# Editing a minibinder against a GNAT acetyltransferase

An isoleucine on one strand of the target, a GNAT family acetyltransferase from Gammaproteobacteria, lay at the heart of this site. The starting 92-residue minibinder paired a short strand with its backbone, while an acidic tail and two helices reached the surrounding surface. All structures and outcomes here were computed, and none was measured in the lab.

Target: MNIEYRFIDVETDYETCYEFRKDAYFCSFATYQGFETFIEGYKERLLERIHHPDWFYFHLWYGGRIIGQLEFRCFSTLKKTGYLHLIYLAAEYRGMGLAGELERFIAGRLMEKGCQYCLLSVSRSNQRTLIHYAKFGWHYDSPNPKHDTTDFYLRVLSE

Starting binder: DDDDDDDDDDDDDDDDGPSLVAALPLNDEEFAAYIEDFIAGKRRLLASVTPEGLRDPRARRQRNAARAILRLAEELLAELRREIRAERRRRR

Modelled complex:
Amino acid sequence: MNIEYRFIDVETDYETCYEFRKDAYFCSFATYQGFETFIEGYKERLLERIHHPDWFYFHLWYGGRIIGQLEFRCFSTLKKTGYLHLIYLAAEYRGMGLAGELERFIAGRLMEKGCQYCLLSVSRSNQRTLIHYAKFGWHYDSPNPKHDTTDFYLRVLSE
Amino acid sequence: DDDDDDDDDDDDDDDDGPSLVAALPLNDEEFAAYIEDFIAGKRRLLASVTPEGLRDPRARRQRNAARAILRLAEELLAELRREIRAERRRRR
Repeated sequence: MNIEYRFIDVETDYETCYEFRKDAYFCSFATYQGFETFIEGYKERLLERIHHPDWFYFHLWYGGRIIGQLEFRCFSTLKKTGYLHLIYLAAEYRGMGLAGELERFIAGRLMEKGCQYCLLSVSRSNQRTLIHYAKFGWHYDSPNPKHDTTDFYLRVLSE
Repeated sequence: DDDDDDDDDDDDDDDDGPSLVAALPLNDEEFAAYIEDFIAGKRRLLASVTPEGLRDPRARRQRNAARAILRLAEELLAELRREIRAERRRRR
């Protein structure tokens, strides 16, 4: 299966970005309650960030269709540490072994920029997602002081 | 000495909310198989740990973290199997 990674064209494909985030939100929380607050300002943030060399916004293309989306950045507030915001696959492409390829792609881009680590935040009640992160080498790091239901997880990119 | 701390909460990495992943199987039976494989892998990893390796405090923390996630996976698998059986009974 030959996946093409393309930078997101926000002007053309924002609706796809929105719908992917909406579905990812439901996959995480089993509800759309709170999604309107969650997505507030998203298009403006995409437009601001998409041309910045340290922000990575990719659509995954296969057979002329967008089948997934990745959002991550280099150099978070921690030294040499990236941040993962989104890994998304359309439902029919899940369970096909693609998740590992996506994790490697993210790690590769971050290491090319000089990152050694990557951070993410996740609701501690999202048990399925915690299993995914543990499978791909993410480890509990610390509670998130800003959002008391979430924790930070850290990955050493060279591993 | 505080001028180096002007990187404030506005540079918070989760300003878009929590990170999201939607890459797991939606089918409960496929996800049960995914968890079973994960459990088997973690059990093999834990069985390979030696007393010599555990002299390192980092290795002990990693072992403890692996035990915790294994318990979570086992509990989740048990819940999932119960739901799969209940769904099969409803279809009969």

Each round edited the best binder so far, called the parent, and was compared with it.

## Round 1: P18L+A22Q

Binder P18 rested on target F29 and F38. Binder A22 paired with the backbone of target I87 and L89, beside A24, C27 and Y88. The variant ranked far lower, with no reliable pose. Glutamine may have crowded the strand, although the proline's loss could also have mattered.

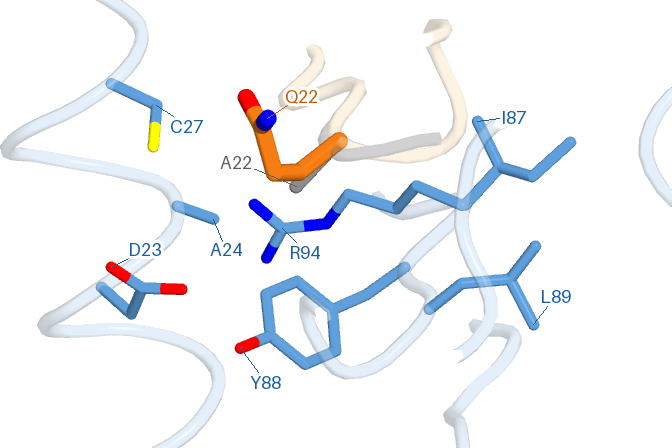
A22Q near target A24, C27 and Y88, with the old side chain gray, the new one orange and target residues blue. In every panel, a dashed line is a polar contact in that particular model; some don't hold up in repeat predictions, and the text doesn't count them.

## Round 2: D16N+A23N+K42L+E79D

Binder D16 formed salt bridges with target R45 and R49, while the other three residues only grazed the target. The modelled interaction got weaker. N16 hydrogen-bonded to target R73 and T77 instead, and binder D13 lost its R73 bridge. Trading away charge pairs may have hurt.

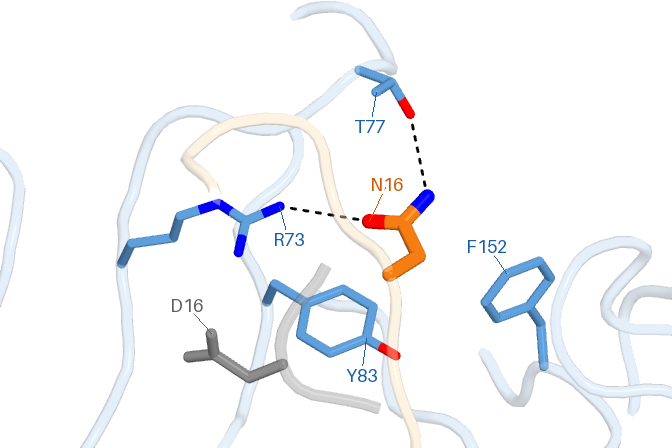
D16N with target R73, T77, Y83 and F152, the old binder overlaid on the new pose.

## Round 3: D14Y+A22E

Binder D14 hydrogen-bonded to target N144, and A22 sat in the paired strand. The calculation strongly disfavored the pair and gave no dependable pose. A second setback with a longer side chain at 22 suggested limited room there.

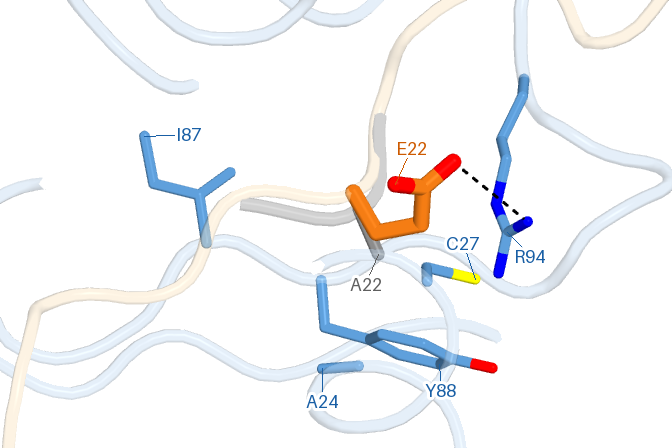
A22E beside target A24, C27 and Y88.

## Round 4: D13S+D14E+D15V+D16F

These tail aspartates engaged target R73, N144, R45 and R49. The variant ranked lower. E14 took over the R45 and R49 bridges, and F16 lay against target F75, Y83 and F152. The new hydrophobic contacts apparently did not repay the lost negative charge.

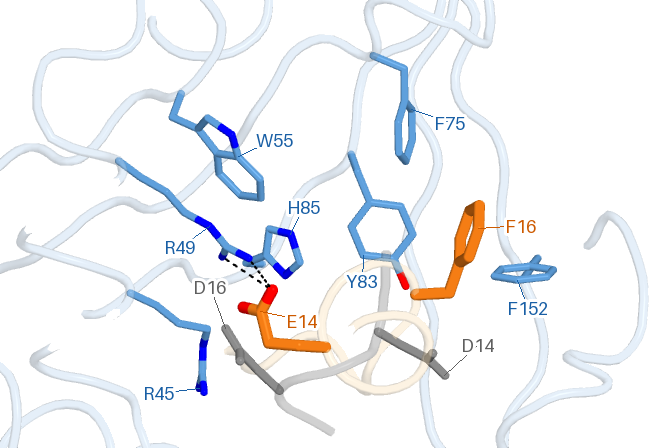
D16F and D14E with target R45, R49, F75, Y83 and F152, the old binder overlaid on the new pose.

## Round 5: D16E+L24D

Binder D16 paired with two target arginines, and L24 lay against target R128 and H132. The result was expected to be a much weaker binder and had no trustworthy pose. Since D16E kept its charge, losing leucine's nonpolar surface seemed the likelier cause.

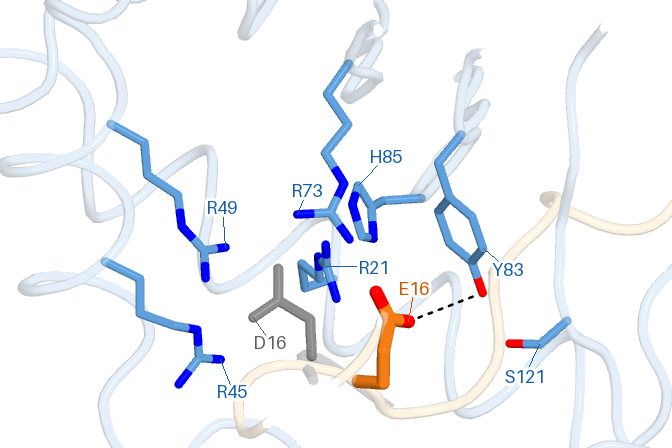
D16E near target R21, R45, R49 and R73.

## Round 6: L26T+F38A

Binder L26 brushed target A91 and R94, while binder F38 pressed on target I131, A134 and K135. This design ranked far higher and became the parent. A38 still touched A134 and K135, and its neighbors gained contacts: Y34 with target H132, D37 with K135 and K42 with A134. Removing the ring plausibly let the binder helix settle closer, though L26T may have contributed.

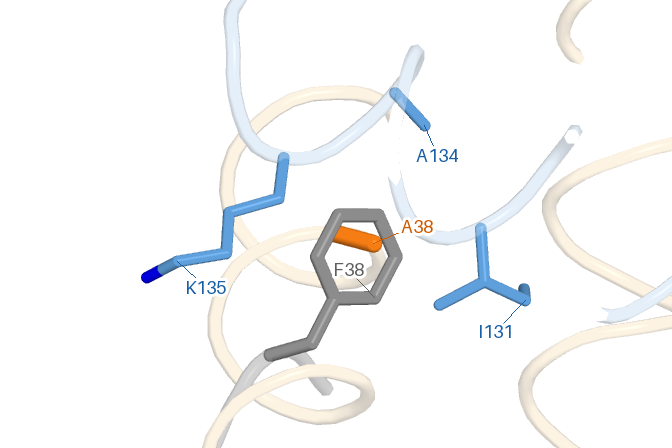
F38A facing target I131, A134 and K135.

## Round 7: D13G+S19T+Y34A+K42I

Binder D13 bridged to target R73, and S19 hydrogen-bonded to the backbone of L84 and S121. Binder Y34 covered target H132, K135 and F136, while K42 bonded to the backbone of W138. The set was computed to be highly unfavorable, leaving no credible pose. With so many contacts at stake, no single edit could be blamed.

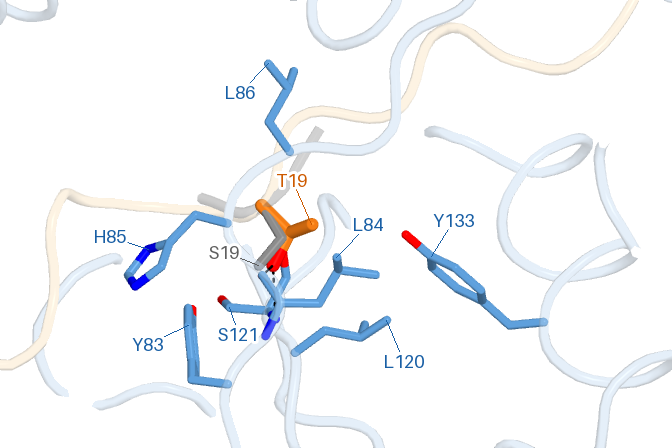
S19T near target L84, H85 and S121.

## Round 8: D7P+D8F+D12K+G41N

Of these binder residues, only D12 had a steady contact, a salt bridge with target K146. The calculation favored the variant, which became the parent. N41 hydrogen-bonded to the backbone of target A134 and K135, while the other new residues made no lasting contact. The pose shifted, bringing binder D16 to target K146 and freeing D13 from R73. Asparagine's amide may have anchored the helix, but the tail also rearranged.

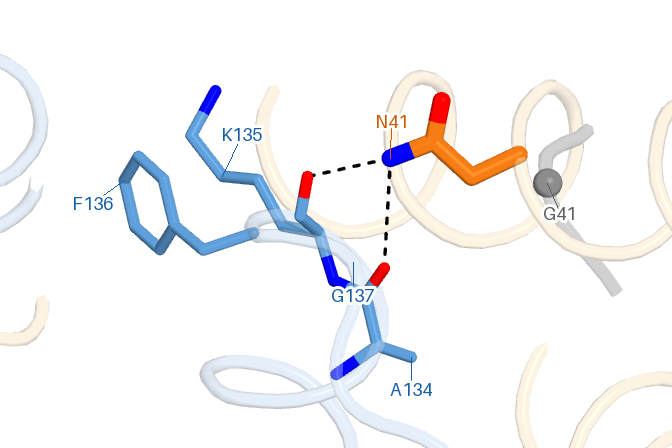
G41N beside target A134, K135, F136 and G137.

## Round 9: P18R+L20F

Binder P18 touched target F29, and L20 nestled among target A24, Y25 and F38. The ranking was essentially unchanged, so the parent stayed. R18 still met F29, and F20 kept the strand pairing while also reaching target S28 and F29. The loss of binder D16's K146 bridge may have offset that extra packing.

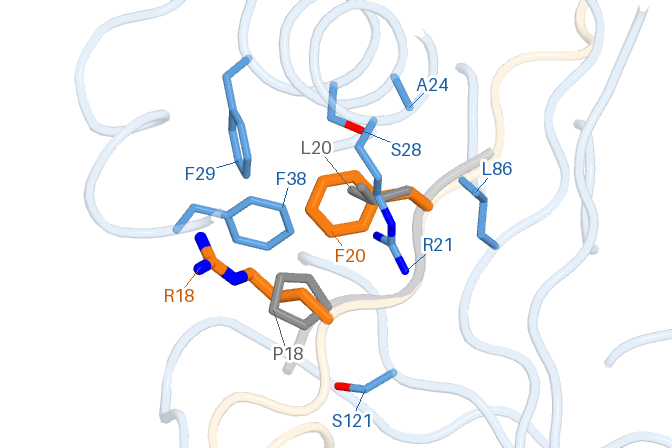
L20F and P18R near target A24, S28, F29 and F38.

## Round 10: P7L+A23M

Binder P7 had no stable partner, and A23 touched target L89. The modelled interaction weakened. L7 stayed free, while M23 also reached target I87, A99 and H132. Binder G17 and Y34 each lost a hydrogen bond, so methionine may have filled space at its neighbors' expense.

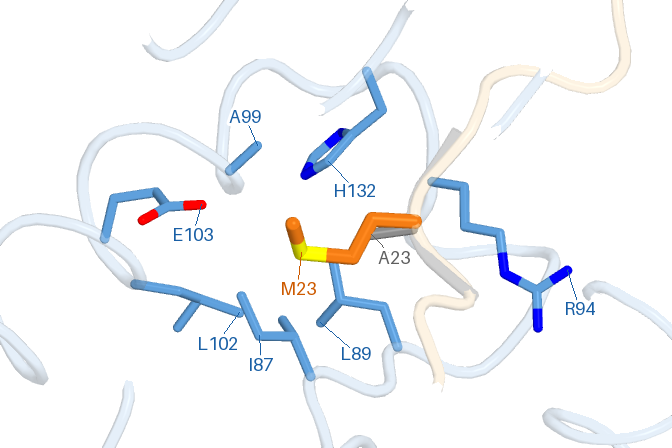
A23M among target I87, L89, A99 and H132.

## Round 11: A23V+A73S

Binder A23 rested on target L89, and A73 skimmed target I131. The pair ranked much lower. V23 met target I87, L89, A99 and H132, and S73 contacted I131. The pose shifted, moving binder D16 from target K146 to R45 and R49. These contacts did not explain so large a drop.

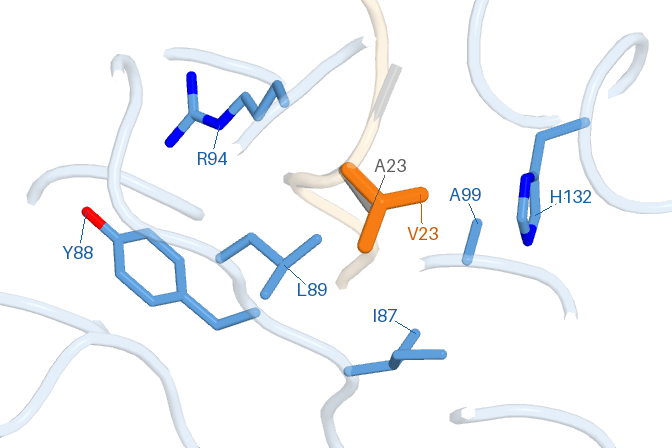
A23V with target I87, L89, A99 and H132.

## Round 12: D13E+Y34H+A38V+K42V

Binder D13 was by then unattached. Y34 hydrogen-bonded to target H132, A38 touched A134 and K135, and K42 bonded to W138 and H139. The variant was strongly disfavored by the calculation. In a shifted pose, H34 kept only K135, V38 traded A134 for I131, and V42 lost contact. The helix probably suffered from losing its polar anchors.

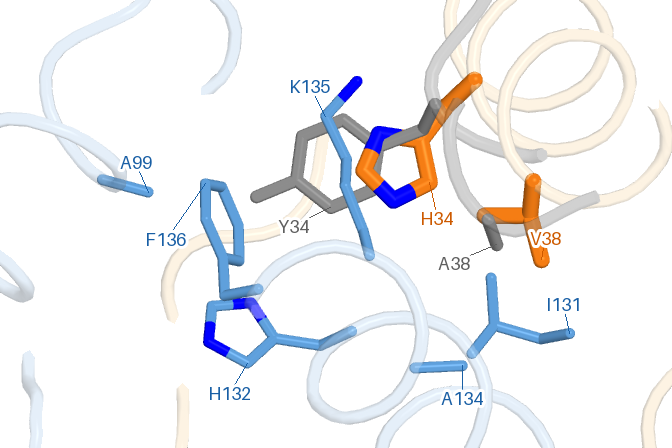
Y34H and A38V facing target I131, H132, A134 and K135.

## Round 13: S19M+L24E

Binder S19 hydrogen-bonded to the backbone of target L84 and S121, and L24 leaned on R128 and H132. A far weaker binder was predicted. The pose was different, with E24 at target H85 and M19 only skirting I87, Y88 and L89. Losing serine's hydroxyl or again making position 24 acidic could have displaced the strand.

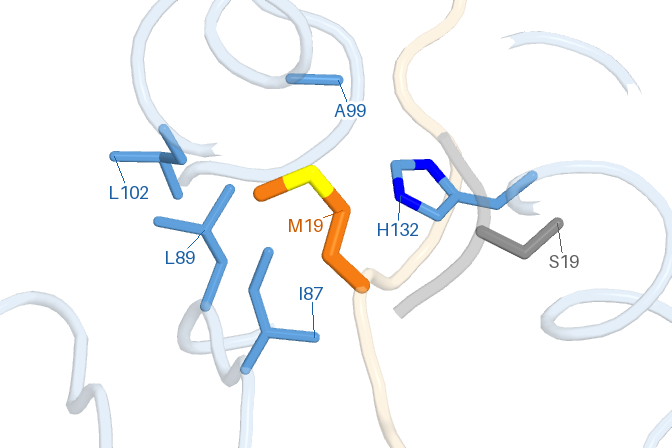
S19M near target I87 and L89, the old binder overlaid on the new pose.

## Round 14: E30R+L76Y

Binder E30 grazed target G95, and L76 sat against target I131. The edits were computed to be very unfavorable. R30 found no partner, while Y76 spread across target Q127, R128 and I131. Binder S19 and V21 lost packing on target H85 and I87, hinting that added bulk disturbed the strand's fit.

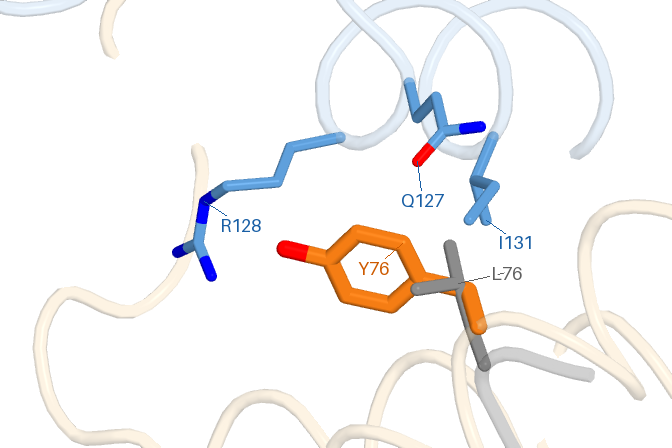
L76Y against target Q127, R128 and I131.

## Round 15: V21L+L45H

Binder V21 sat among target I87, T129, H132 and Y133, and L45 touched target H139. The modelled interaction got stronger, and this became the parent. L21 kept all those partners except Y133, while H45 added a hydrogen bond to H139. That bond was a plausible source of the gain, though neither edit was tested alone.

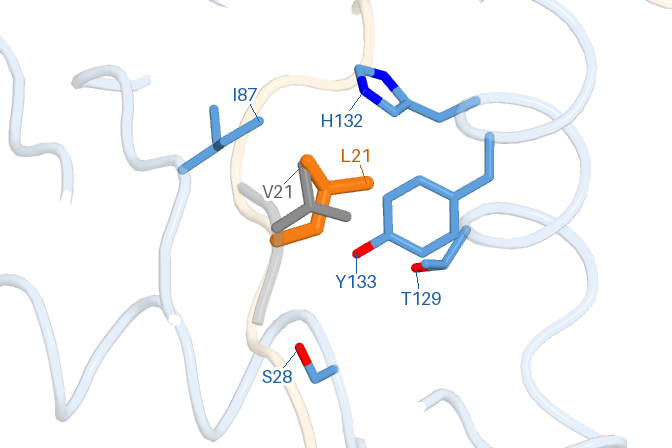
V21L among target I87, T129, H132 and Y133.

## Round 16: A23V+Q62R

Binder A23 lightly touched target I87, L89, R94 and G95. Q62 lay on target H139 and bonded to the backbone of Y140. The variant ranked level with the parent, which was kept. V23 packed against I87, L89 and A99, while R62 lost the Y140 bond. Valine seemed tolerable, casting suspicion on A73S in round 11, although that parent differed.

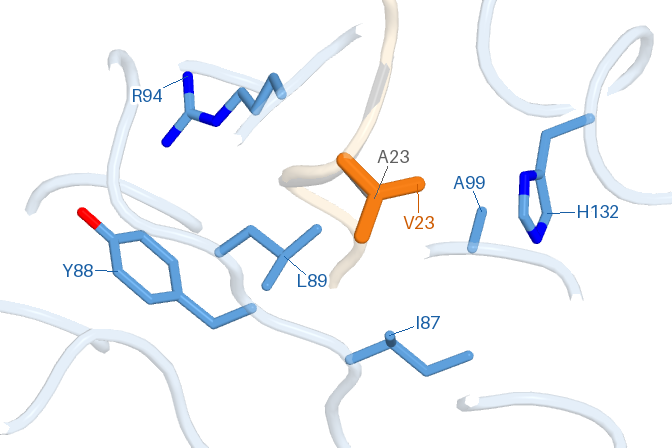
A23V beside target I87, L89 and A99.

## Round 17: D14P+A23V

Binder D14 was in marginal contact with target R73 and H85, as A23 was with I87 and L89. The calculation showed no clear preference, and the parent remained. In a shifted pose, P14 rested on target Y83 and H85, and V23 met I87, L89, A99 and H132. Extra packing again brought no predicted gain.

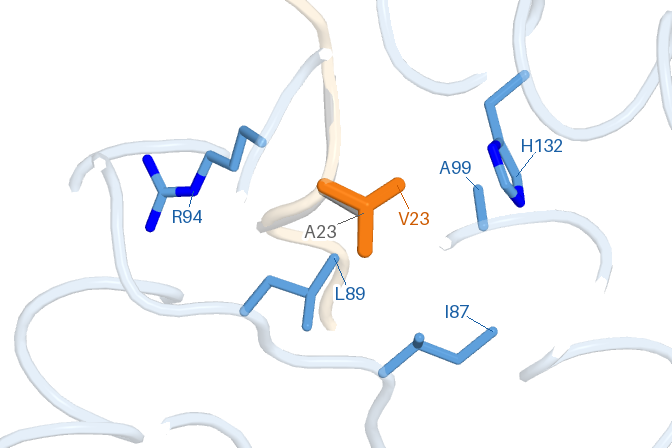
A23V surrounded by target I87, L89, A99 and H132.

## What this target wants from a binder

The best design came from round 15 and carried D7P+D8F+D12K+V21L+L26T+F38A+G41N+L45H. It ranked far higher than the start, with a confidently predicted interface.

Final binder: DDDDDDPFDDDKDDDDGPSLLAALPTNDEEFAAYIEDAIANKRRHLASVTPEGLRDPRARRQRNAARAILRLAEELLAELRREIRAERRRRR

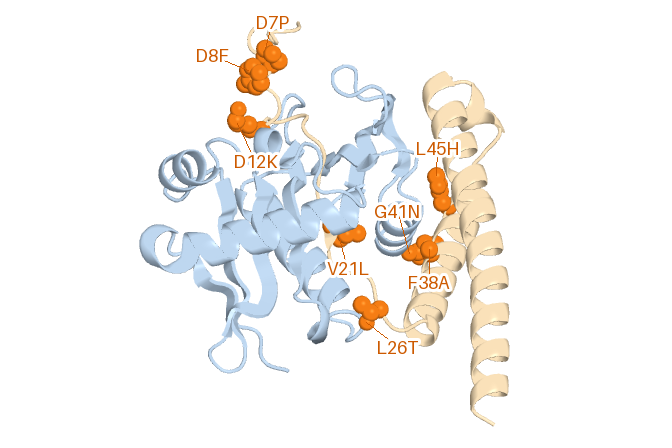
The final complex, target pale blue and binder pale orange, with side chains changed from the start as orange spheres.

The predictions favored a binder segment at 19–22 paired with the target's backbone at S121, H85, I87 and L89. It held serine at 19, hydrophobic residues at 20 and 21 and a small alanine at 22, followed by alanine or valine at 23 and leucine at 24.

Along target H132 to H139, they favored a small binder residue at 38 flanked by hydrogen-bonding side chains: Y34, N41, K42 and H45. Tail aspartates at 13, 15 and 16 suited the target's arginines and K146, though their partners varied.

Since edits always came in groups, the warnings are inferences. The predictions argued against long side chains at binder position 22, acids at 24, replacing S19 or Y34, and stripping the tail's charge. Added bulk at 23 or 76 made more contacts but never came with a higher rank.